The target is the sulfite reductase [NADPH] flavoprotein alpha-component (CysJ) of Buchnera aphidicola subsp. Schizaphis graminum.

Target sequence: YKPAVATVLLNQKITGRNSTKDVHHIELDITNSNIVYTPGDALGVWYQNSSQLIKQILKLLSIRISDKVKVKDKIITIFEALKKNFELTTNTKHIIQKYTDVTQNKFLKKIISDNKKLNNYVKKTPLLKMIYDHPKKLSSQQLISILRPLKPRLYSISSSQSEMNDEVHITVGVVKKQISGTIHLGGSSSYLSQFLKIDDSVKIFVEEKSNFRLP

Starting nanobody, numbered sequentially along the chain: QVQLVESGGGMVQPGGSLRLSCAASGFTFSDYMMAWVRRAPGKGPEWVSEISGSGDSTSYADSVKGRFTISRDNAKNTLYLQMNSLKPEDTALYYCVKEFYEWGMGYFSWGQGTQVTVSS

Predicted starting complex, target first:
Amino acid sequence: YKPAVATVLLNQKITGRNSTKDVHHIELDITNSNIVYTPGDALGVWYQNSSQLIKQILKLLSIRISDKVKVKDKIITIFEALKKNFELTTNTKHIIQKYTDVTQNKFLKKIISDNKKLNNYVKKTPLLKMIYDHPKKLSSQQLISILRPLKPRLYSISSSQSEMNDEVHITVGVVKKQISGTIHLGGSSSYLSQFLKIDDSVKIFVEEKSNFRLP
Amino acid sequence: QVQLVESGGGMVQPGGSLRLSCAASGFTFSDYMMAWVRRAPGKGPEWVSEISGSGDSTSYADSVKGRFTISRDNAKNTLYLQMNSLKPEDTALYYCVKEFYEWGMGYFSWGQGTQVTVSS
Repeated sequence: YKPAVATVLLNQKITGRNSTKDVHHIELDITNSNIVYTPGDALGVWYQNSSQLIKQILKLLSIRISDKVKVKDKIITIFEALKKNFELTTNTKHIIQKYTDVTQNKFLKKIISDNKKLNNYVKKTPLLKMIYDHPKKLSSQQLISILRPLKPRLYSISSSQSEMNDEVHITVGVVKKQISGTIHLGGSSSYLSQFLKIDDSVKIFVEEKSNFRLP
Repeated sequence: QVQLVESGGGMVQPGGSLRLSCAASGFTFSDYMMAWVRRAPGKGPEWVSEISGSGDSTSYADSVKGRFTISRDNAKNTLYLQMNSLKPEDTALYYCVKEFYEWGMGYFSWGQGTQVTVSS
């Protein structure tokens, strides 16, 4: 793919104020980006993790927000590292295994020893909930070693370049009720409504229709 | 590949009715919430109606409540929108949308749309 930088022109909530859903229509300016797309293509978007989610995780792991870590060839704060570089919401068998190894948590050891229990746990337990249920003091570098690199999110393009040559439009949703249904998940996944404001820059790429599959 | 193909649009006089259909393929239809979204000329999209995977839960925009009915046939992998008492302001391109949510993140797959035009 060929990454480009776009500017946010509009971020408009398109669901009713009483809806349990928070769905946004987002218009991006791609002037001078050399981006070309056709109907059925997807837009890949690099996003940022919310400050609230980051702070919750760091508090549960007794890590100071200003602690330094090495990420690739740069030394930055753990807060900066988590904001742009790592997945903080998706839990996987790999993450659970590494967290268990680092923490030596007895409950999690039982979960990972039984494939049926592990499969069920992965389905039910986001990363924040696992950490909330099983907190442990970690170093900033131990936390980085557990996490997976942040992956861009793919969104179906809702615009036509033949009609809007300089723009690409996507629709992005957050389910507030599902997030607010547990204390551990409150506010952590609302990053899109806070991240993409008018005039913000966002890193994007086009995924061709033939390669595009939504999770 | 997710495929959503809308049909049933057309021209109708005010007060008339239309039934939109959306044929879905490439995914387990009954596992996913579905929606109808419309885009009027010169306006942004409007979330018209949505229905749960089982069909047990529905919701509607205030502008269409009492006039539109969303339904689905999971045996035929088909989504429907019954549109009654149509008004000129219902003129729009109507899209069938598959919704997928992961950890509070919403992802949407769109069909190509079917045009509805309400005029005398």

Every structure here is a computed model, and every statement about binding is a prediction drawn from it, not a measurement.

The first round makes E99Y in the binder's CDR3 loop. The starting design cannot be placed reliably on the target, so Glu99 has no assignable contacts. There is reason to expect that E99Y makes binding weaker. The variant cannot be placed either, leaving the loss without a structural explanation, and Glu99 stays.

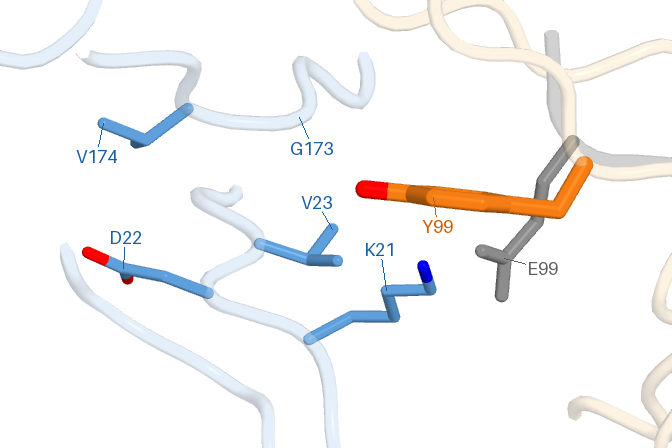
E99Y near target Lys21, Val23 and Gly173, with the old side chain in gray, the new one in orange and target residues in blue. The close-ups each come from a single predicted structure, whose polar contacts are dashed; only those that persist from model to model count as bonds in the text.

The next mutation, F100Y, adds a hydroxyl to the neighboring CDR3 residue, whose contacts are likewise undefined. The sequence containing F100Y is predicted to bind more tightly. The nanobody now takes a definite position, with its Tyr100 against target Pro215. Aromatic rings pair well with proline, although this contact does not explain why the hydroxyl helps. The variant becomes the parent sequence, on which further mutations are made.

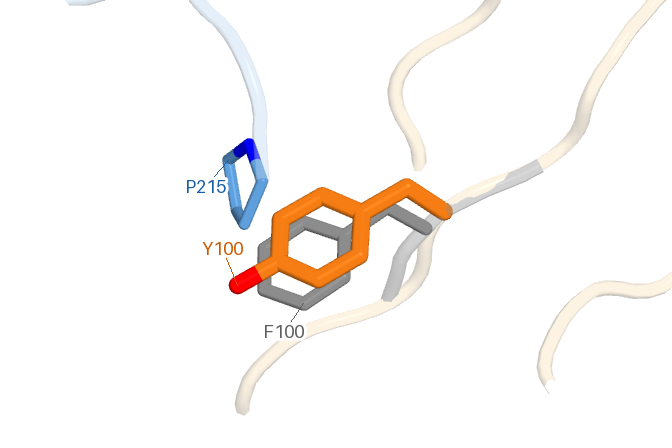
F100Y beside target Pro215.

Y101F removes a hydroxyl from CDR3 Tyr101, which rests against target Lys21 and Val175. Predicted affinity for the target worsens greatly. The model no longer settles on a binding geometry, which suggests that the polar tip of this ring matters, though no specific partner for it is evident. The parent sequence keeps Tyr101.

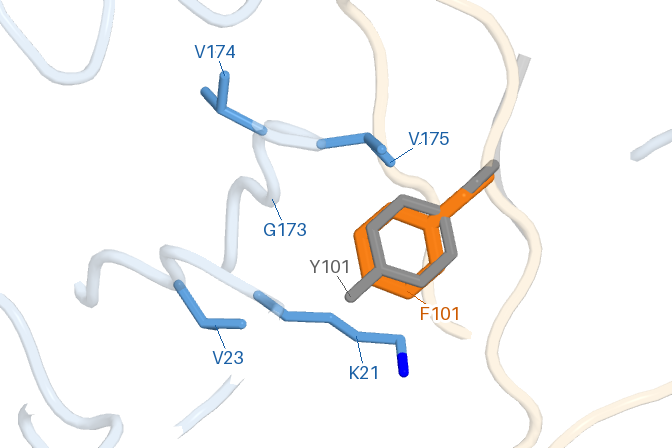
Y101F with target Lys21, Gly173 and Val175.

M105D puts a short acid in place of CDR3 Met105, which lies along target Gly186, Gly187 and Ser189. For the M105D variant, the modeled interface binds about as well as before. Asp105 hydrogen-bonds to the target backbone at Gly187 and Ser189 and to the Ser189 side chain. Elsewhere, the binder's N-terminus reaches target Asn211, while its framework residues Arg39 and Trp110 lose contact with target His169 and Ser158, respectively. Gains and losses may cancel, and the mutation is not carried forward.

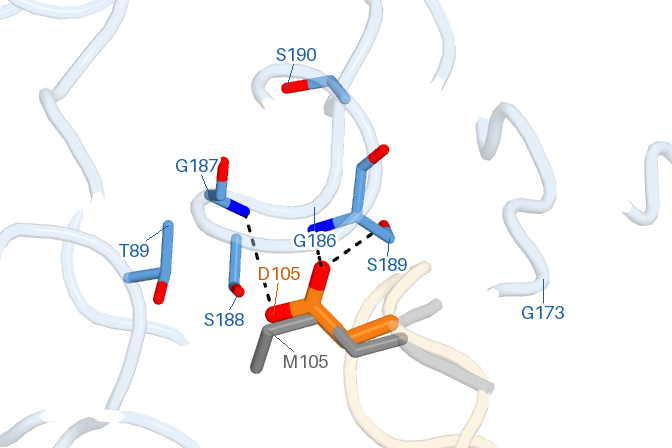
M105D beside target Gly186, Gly187, Ser188 and Ser189.

In CDR3, W103M exchanges an indole that touches target Thr125 and Pro126 for a flexible thioether. There is reason to expect that W103M leaves binding about the same. Met103 still meets target Pro126. Binder Tyr101 gains a hydrogen bond to target Lys21, and binder Tyr107 parts from target Arg153. A sizable nonpolar side chain can apparently stand in for the indole here, but it brings no advantage, and Trp103 remains.

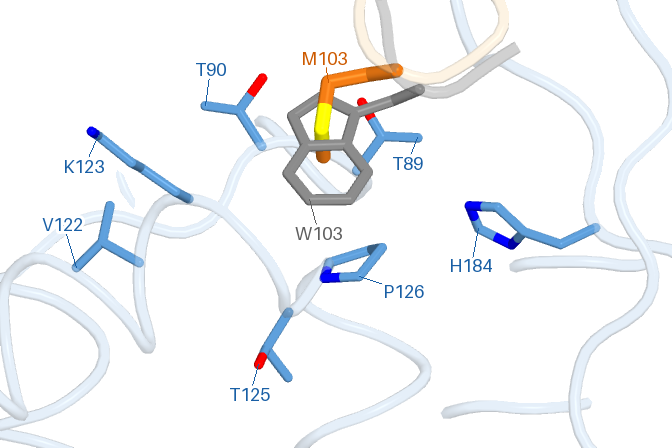
W103M with target Thr89, Thr125, Pro126 and His184.

The sixth round, M105E, returns to the binder methionine beside target Gly186, Gly187 and Ser189. The sequence containing M105E is predicted to bind far more tightly, and it becomes the parent sequence. Glu105 hydrogen-bonds to the target backbone at Gly187, Ser188 and Ser189, as well as to the Ser189 side chain. The backbone of binder Gly104 switches its hydrogen bond from target Val175 to Ser189, and binder Glu50 loses a salt bridge to target Lys21.

Target residues 187 to 189 begin a helix, where unpaired backbone NH groups commonly make a good site for an anion. Charge alone seems insufficient, since aspartate brings no net gain. The extra methylene of glutamate probably lets the carboxylate sit more fully in the site, engaging Ser188 too.

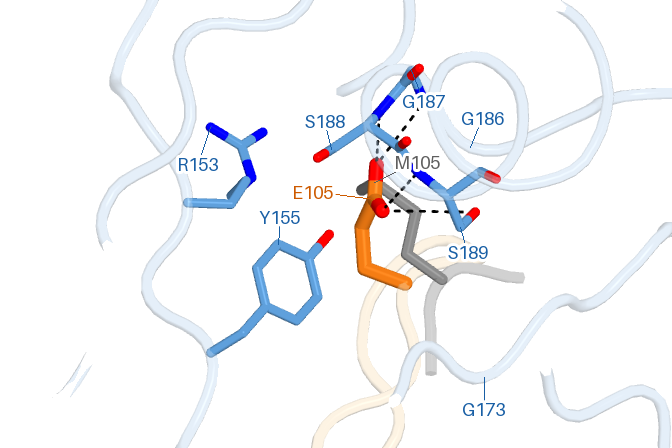
M105E with target Gly186, Gly187, Ser188 and Ser189.

Y100I replaces the CDR3 ring on target Pro215 with a branched aliphatic side chain. Computed affinity for the target worsens. Ile100 finds no lasting partner, and binder Lys98 loses its hydrogen bond to the Pro215 backbone. New contacts between the binder's N-terminus and target Asn211 apparently do not compensate. Hydrophobicity alone seems inadequate at this position, and Tyr100 is retained.

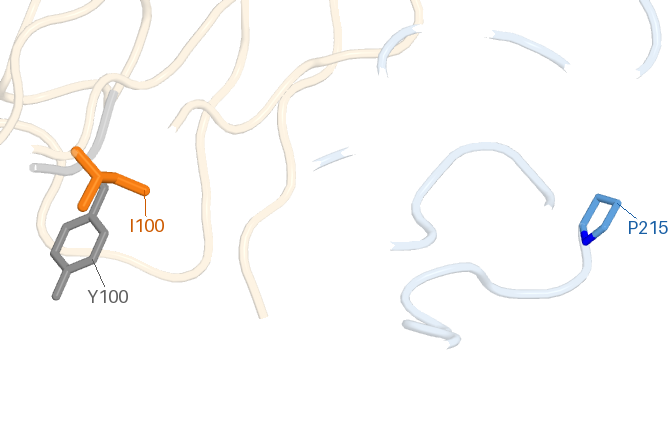
Y100I beside target Pro215.

Y100A trims the same binder tyrosine, the partner of target Pro215, to a methyl group. For the Y100A variant, the interface is predicted to bind much worse. No dependable arrangement of the complex remains. Alanine is probably too small to reach the proline, but size cannot be the whole explanation, because phenylalanine also falls short of tyrosine. The parent sequence is unchanged.

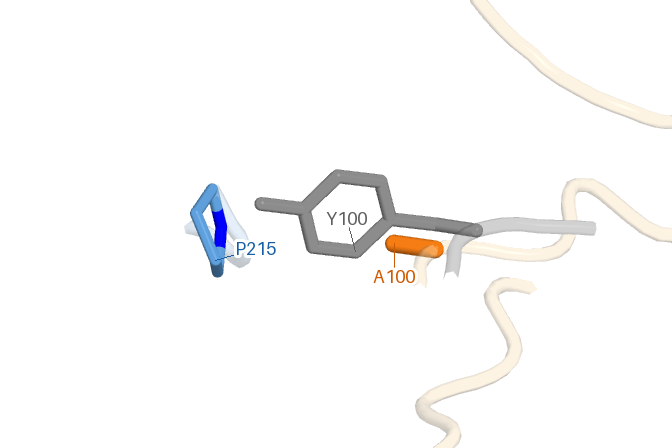
Y100A beside target Pro215.

Y101R introduces a long, positively charged side chain where CDR3 Tyr101 now touches target Gly173 and Val175. There is reason to expect that Y101R makes binding much weaker. The variant has no trustworthy placement from which to read contacts. Arginine may fit poorly against this uncharged stretch of strand and may be repelled by nearby target Lys21. Together with Y101F, the result suggests a need for both ring and hydroxyl, and Tyr101 stays.

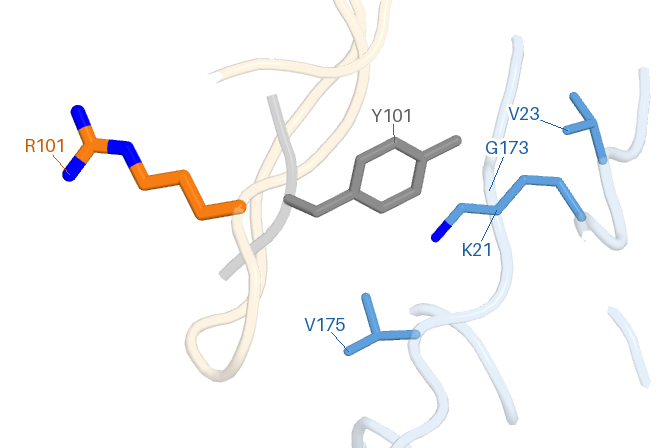
Y101R with target Lys21, Val23, Gly173 and Val175.

The tenth round combines two CDR3 mutations, G104K/Y107L. In the parent sequence, the Gly104 backbone hydrogen-bonds to target Ser189, and Tyr107 lies against target Arg153, Leu154, Tyr155 and Leu214. The sequence containing G104K/Y107L is predicted to bind far more loosely and is set aside. Its position on the target is unresolved. Lysine could crowd the loop or change its shape, and leucine could cover less surface than tyrosine, but the two effects cannot be separated.

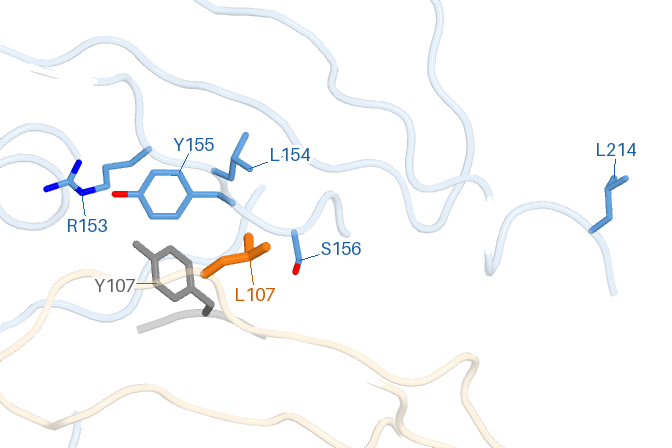
Y107L with target Arg153, Leu154, Tyr155 and Leu214.

E50D/G104H shortens CDR2 Glu50, which leans on target Lys21, and adds a ring at CDR3 Gly104, whose backbone bonds to target Ser189. Predicted affinity for the target falls sharply. The nanobody shifts, leaving His104 without a consistent contact and Asp50 only grazing target Ser19, Thr20 and Lys21. Binder Lys98 and Tyr100 both let go of target Pro215, although new contacts form elsewhere. Both variants that replace Gly104 fare badly, hinting that the loop needs the small size or flexibility of glycine, but neither isolates that change. The parent sequence stands.

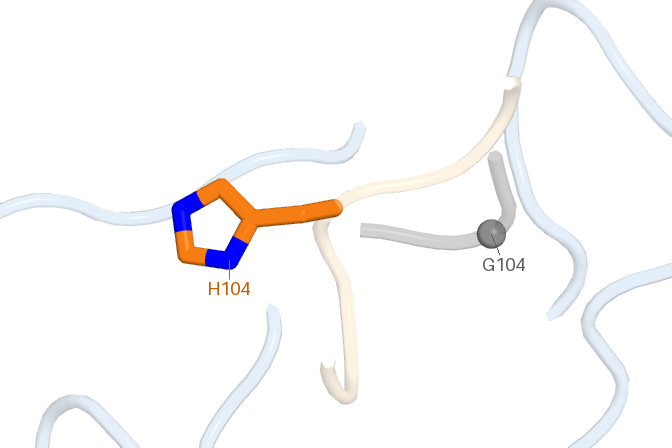
G104H, with the old binder laid onto the new pose and no target residue near enough to be drawn.

M33D/E50D places aspartates in CDR1 and CDR2, where Met33 and Glu50 both touch target Lys21 without forming a salt bridge. For the M33D/E50D variant, the modeled interface binds far better, and both mutations enter the parent sequence. Asp33 and Asp50 each form a salt bridge with Lys21. Binder Glu99 also comes to rest against that lysine, and binder Trp103 adds contacts with target Thr89 and His184. Surrounding the lysine with carboxylates is the likely source of the gain. The credit belongs to the pair, since neither mutation is tested alone. The previous round also contains E50D, which shows how a mutation in a poor combination can still belong in a favorable one.

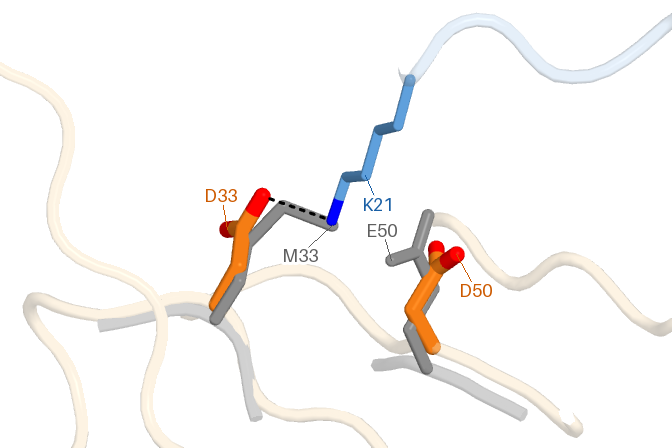
M33D/E50D with target Lys21.

W103E/E105T moves an acid along CDR3. Trp103 at this point touches target Thr89, Pro126, Lys177, His184 and Leu185, while Glu105 bonds to the target backbone from Gly187 to Ser189. There is reason to expect that W103E/E105T makes binding much weaker. Glu103 engages only target Thr90. Thr105 touches target Tyr155 and keeps a hydrogen bond to the Ser189 side chain, but makes none to the helix backbone. Losing the broad indole surface and emptying the anion site may both contribute, and neither mutation is kept.

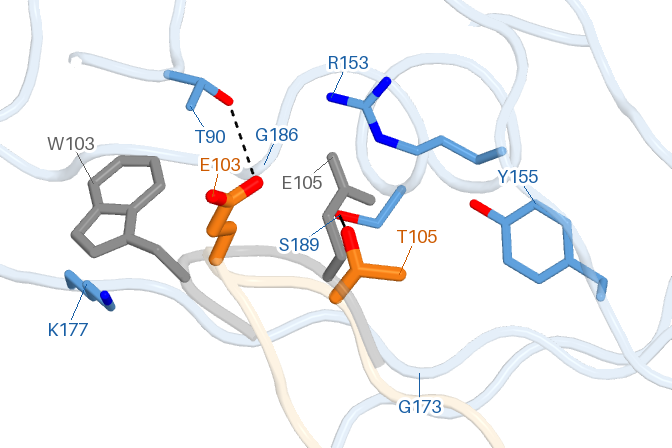
W103E/E105T with target Thr90, Tyr155, Lys177 and Ser189.

Y100N substitutes a small polar amide for the CDR3 ring on target Pro215. The sequence containing Y100N is predicted to bind more loosely. Asn100 holds no stable contact, although binder Glu102 now meets the proline. Binder Tyr101 trades target Val175 for Gly173, and binder Trp103 loses target Thr89 and His184. Polarity without the ring appears to be no substitute for tyrosine, which is retained.

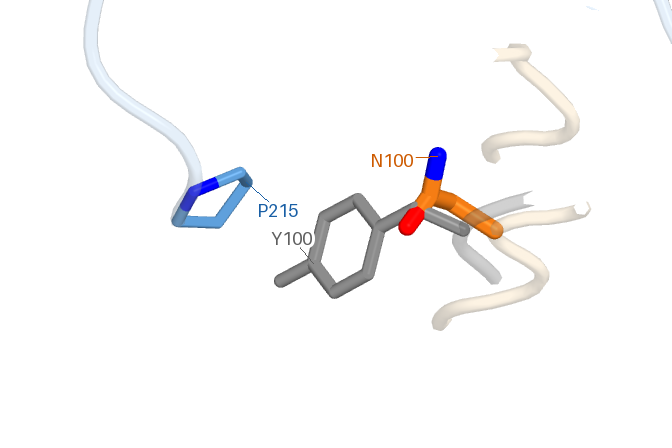
Y100N beside target Pro215.

The best design in the series carries M33D/E50D/F100Y/M105E. Its interface is modeled with confidence, and it is predicted to bind far better than the starting nanobody.

Final sequence: QVQLVESGGGMVQPGGSLRLSCAASGFTFSDYDMAWVRRAPGKGPEWVSDISGSGDSTSYADSVKGRFTISRDNAKNTLYLQMNSLKPEDTALYYCVKEYYEWGEGYFSWGQGTQVTVSS

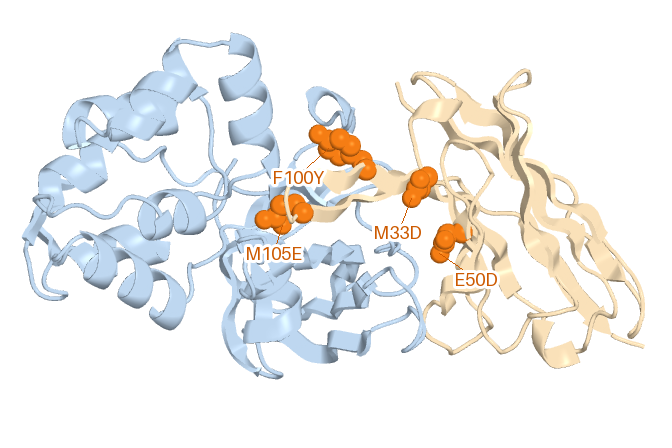
The final complex, with the target in pale blue, the binder in pale orange and the side chains that differ from the start as orange spheres.

The predictions favor a binder that brings carboxylates to two sites on this target. One is Lys21, which forms salt bridges with binder Asp33, Asp50 and Glu99. The other is the start of the helix at Gly187 to Ser189, best served among the residues tried by glutamate at binder position 105.

Around these sites, the models favor large side chains in CDR3: Tyr100 on target Pro215, Tyr101 on target Val175, and Tyr107 on target Arg153, Tyr155 and Leu214. Position 103 suits a bulky nonpolar residue near target Pro126, with methionine matching tryptophan in the one comparison made. Other modeled contacts go untested by mutation. Binder Gly106 pairs its backbone with target Gly173, binder Phe108 covers target Val23 and Thr171 to Gly173, and framework residues Pro45, Trp47 and Trp110 extend the packing to target Ile14, His25 and Ser158.

The predictions argue against replacing the binder's tyrosine at 100 or 101, even with phenylalanine, and against exchanging Glu99 for tyrosine. On the less certain evidence of paired mutations, they also favor keeping glycine at 104 and the ring at 107, and avoiding a move of the acid from 105 to 103.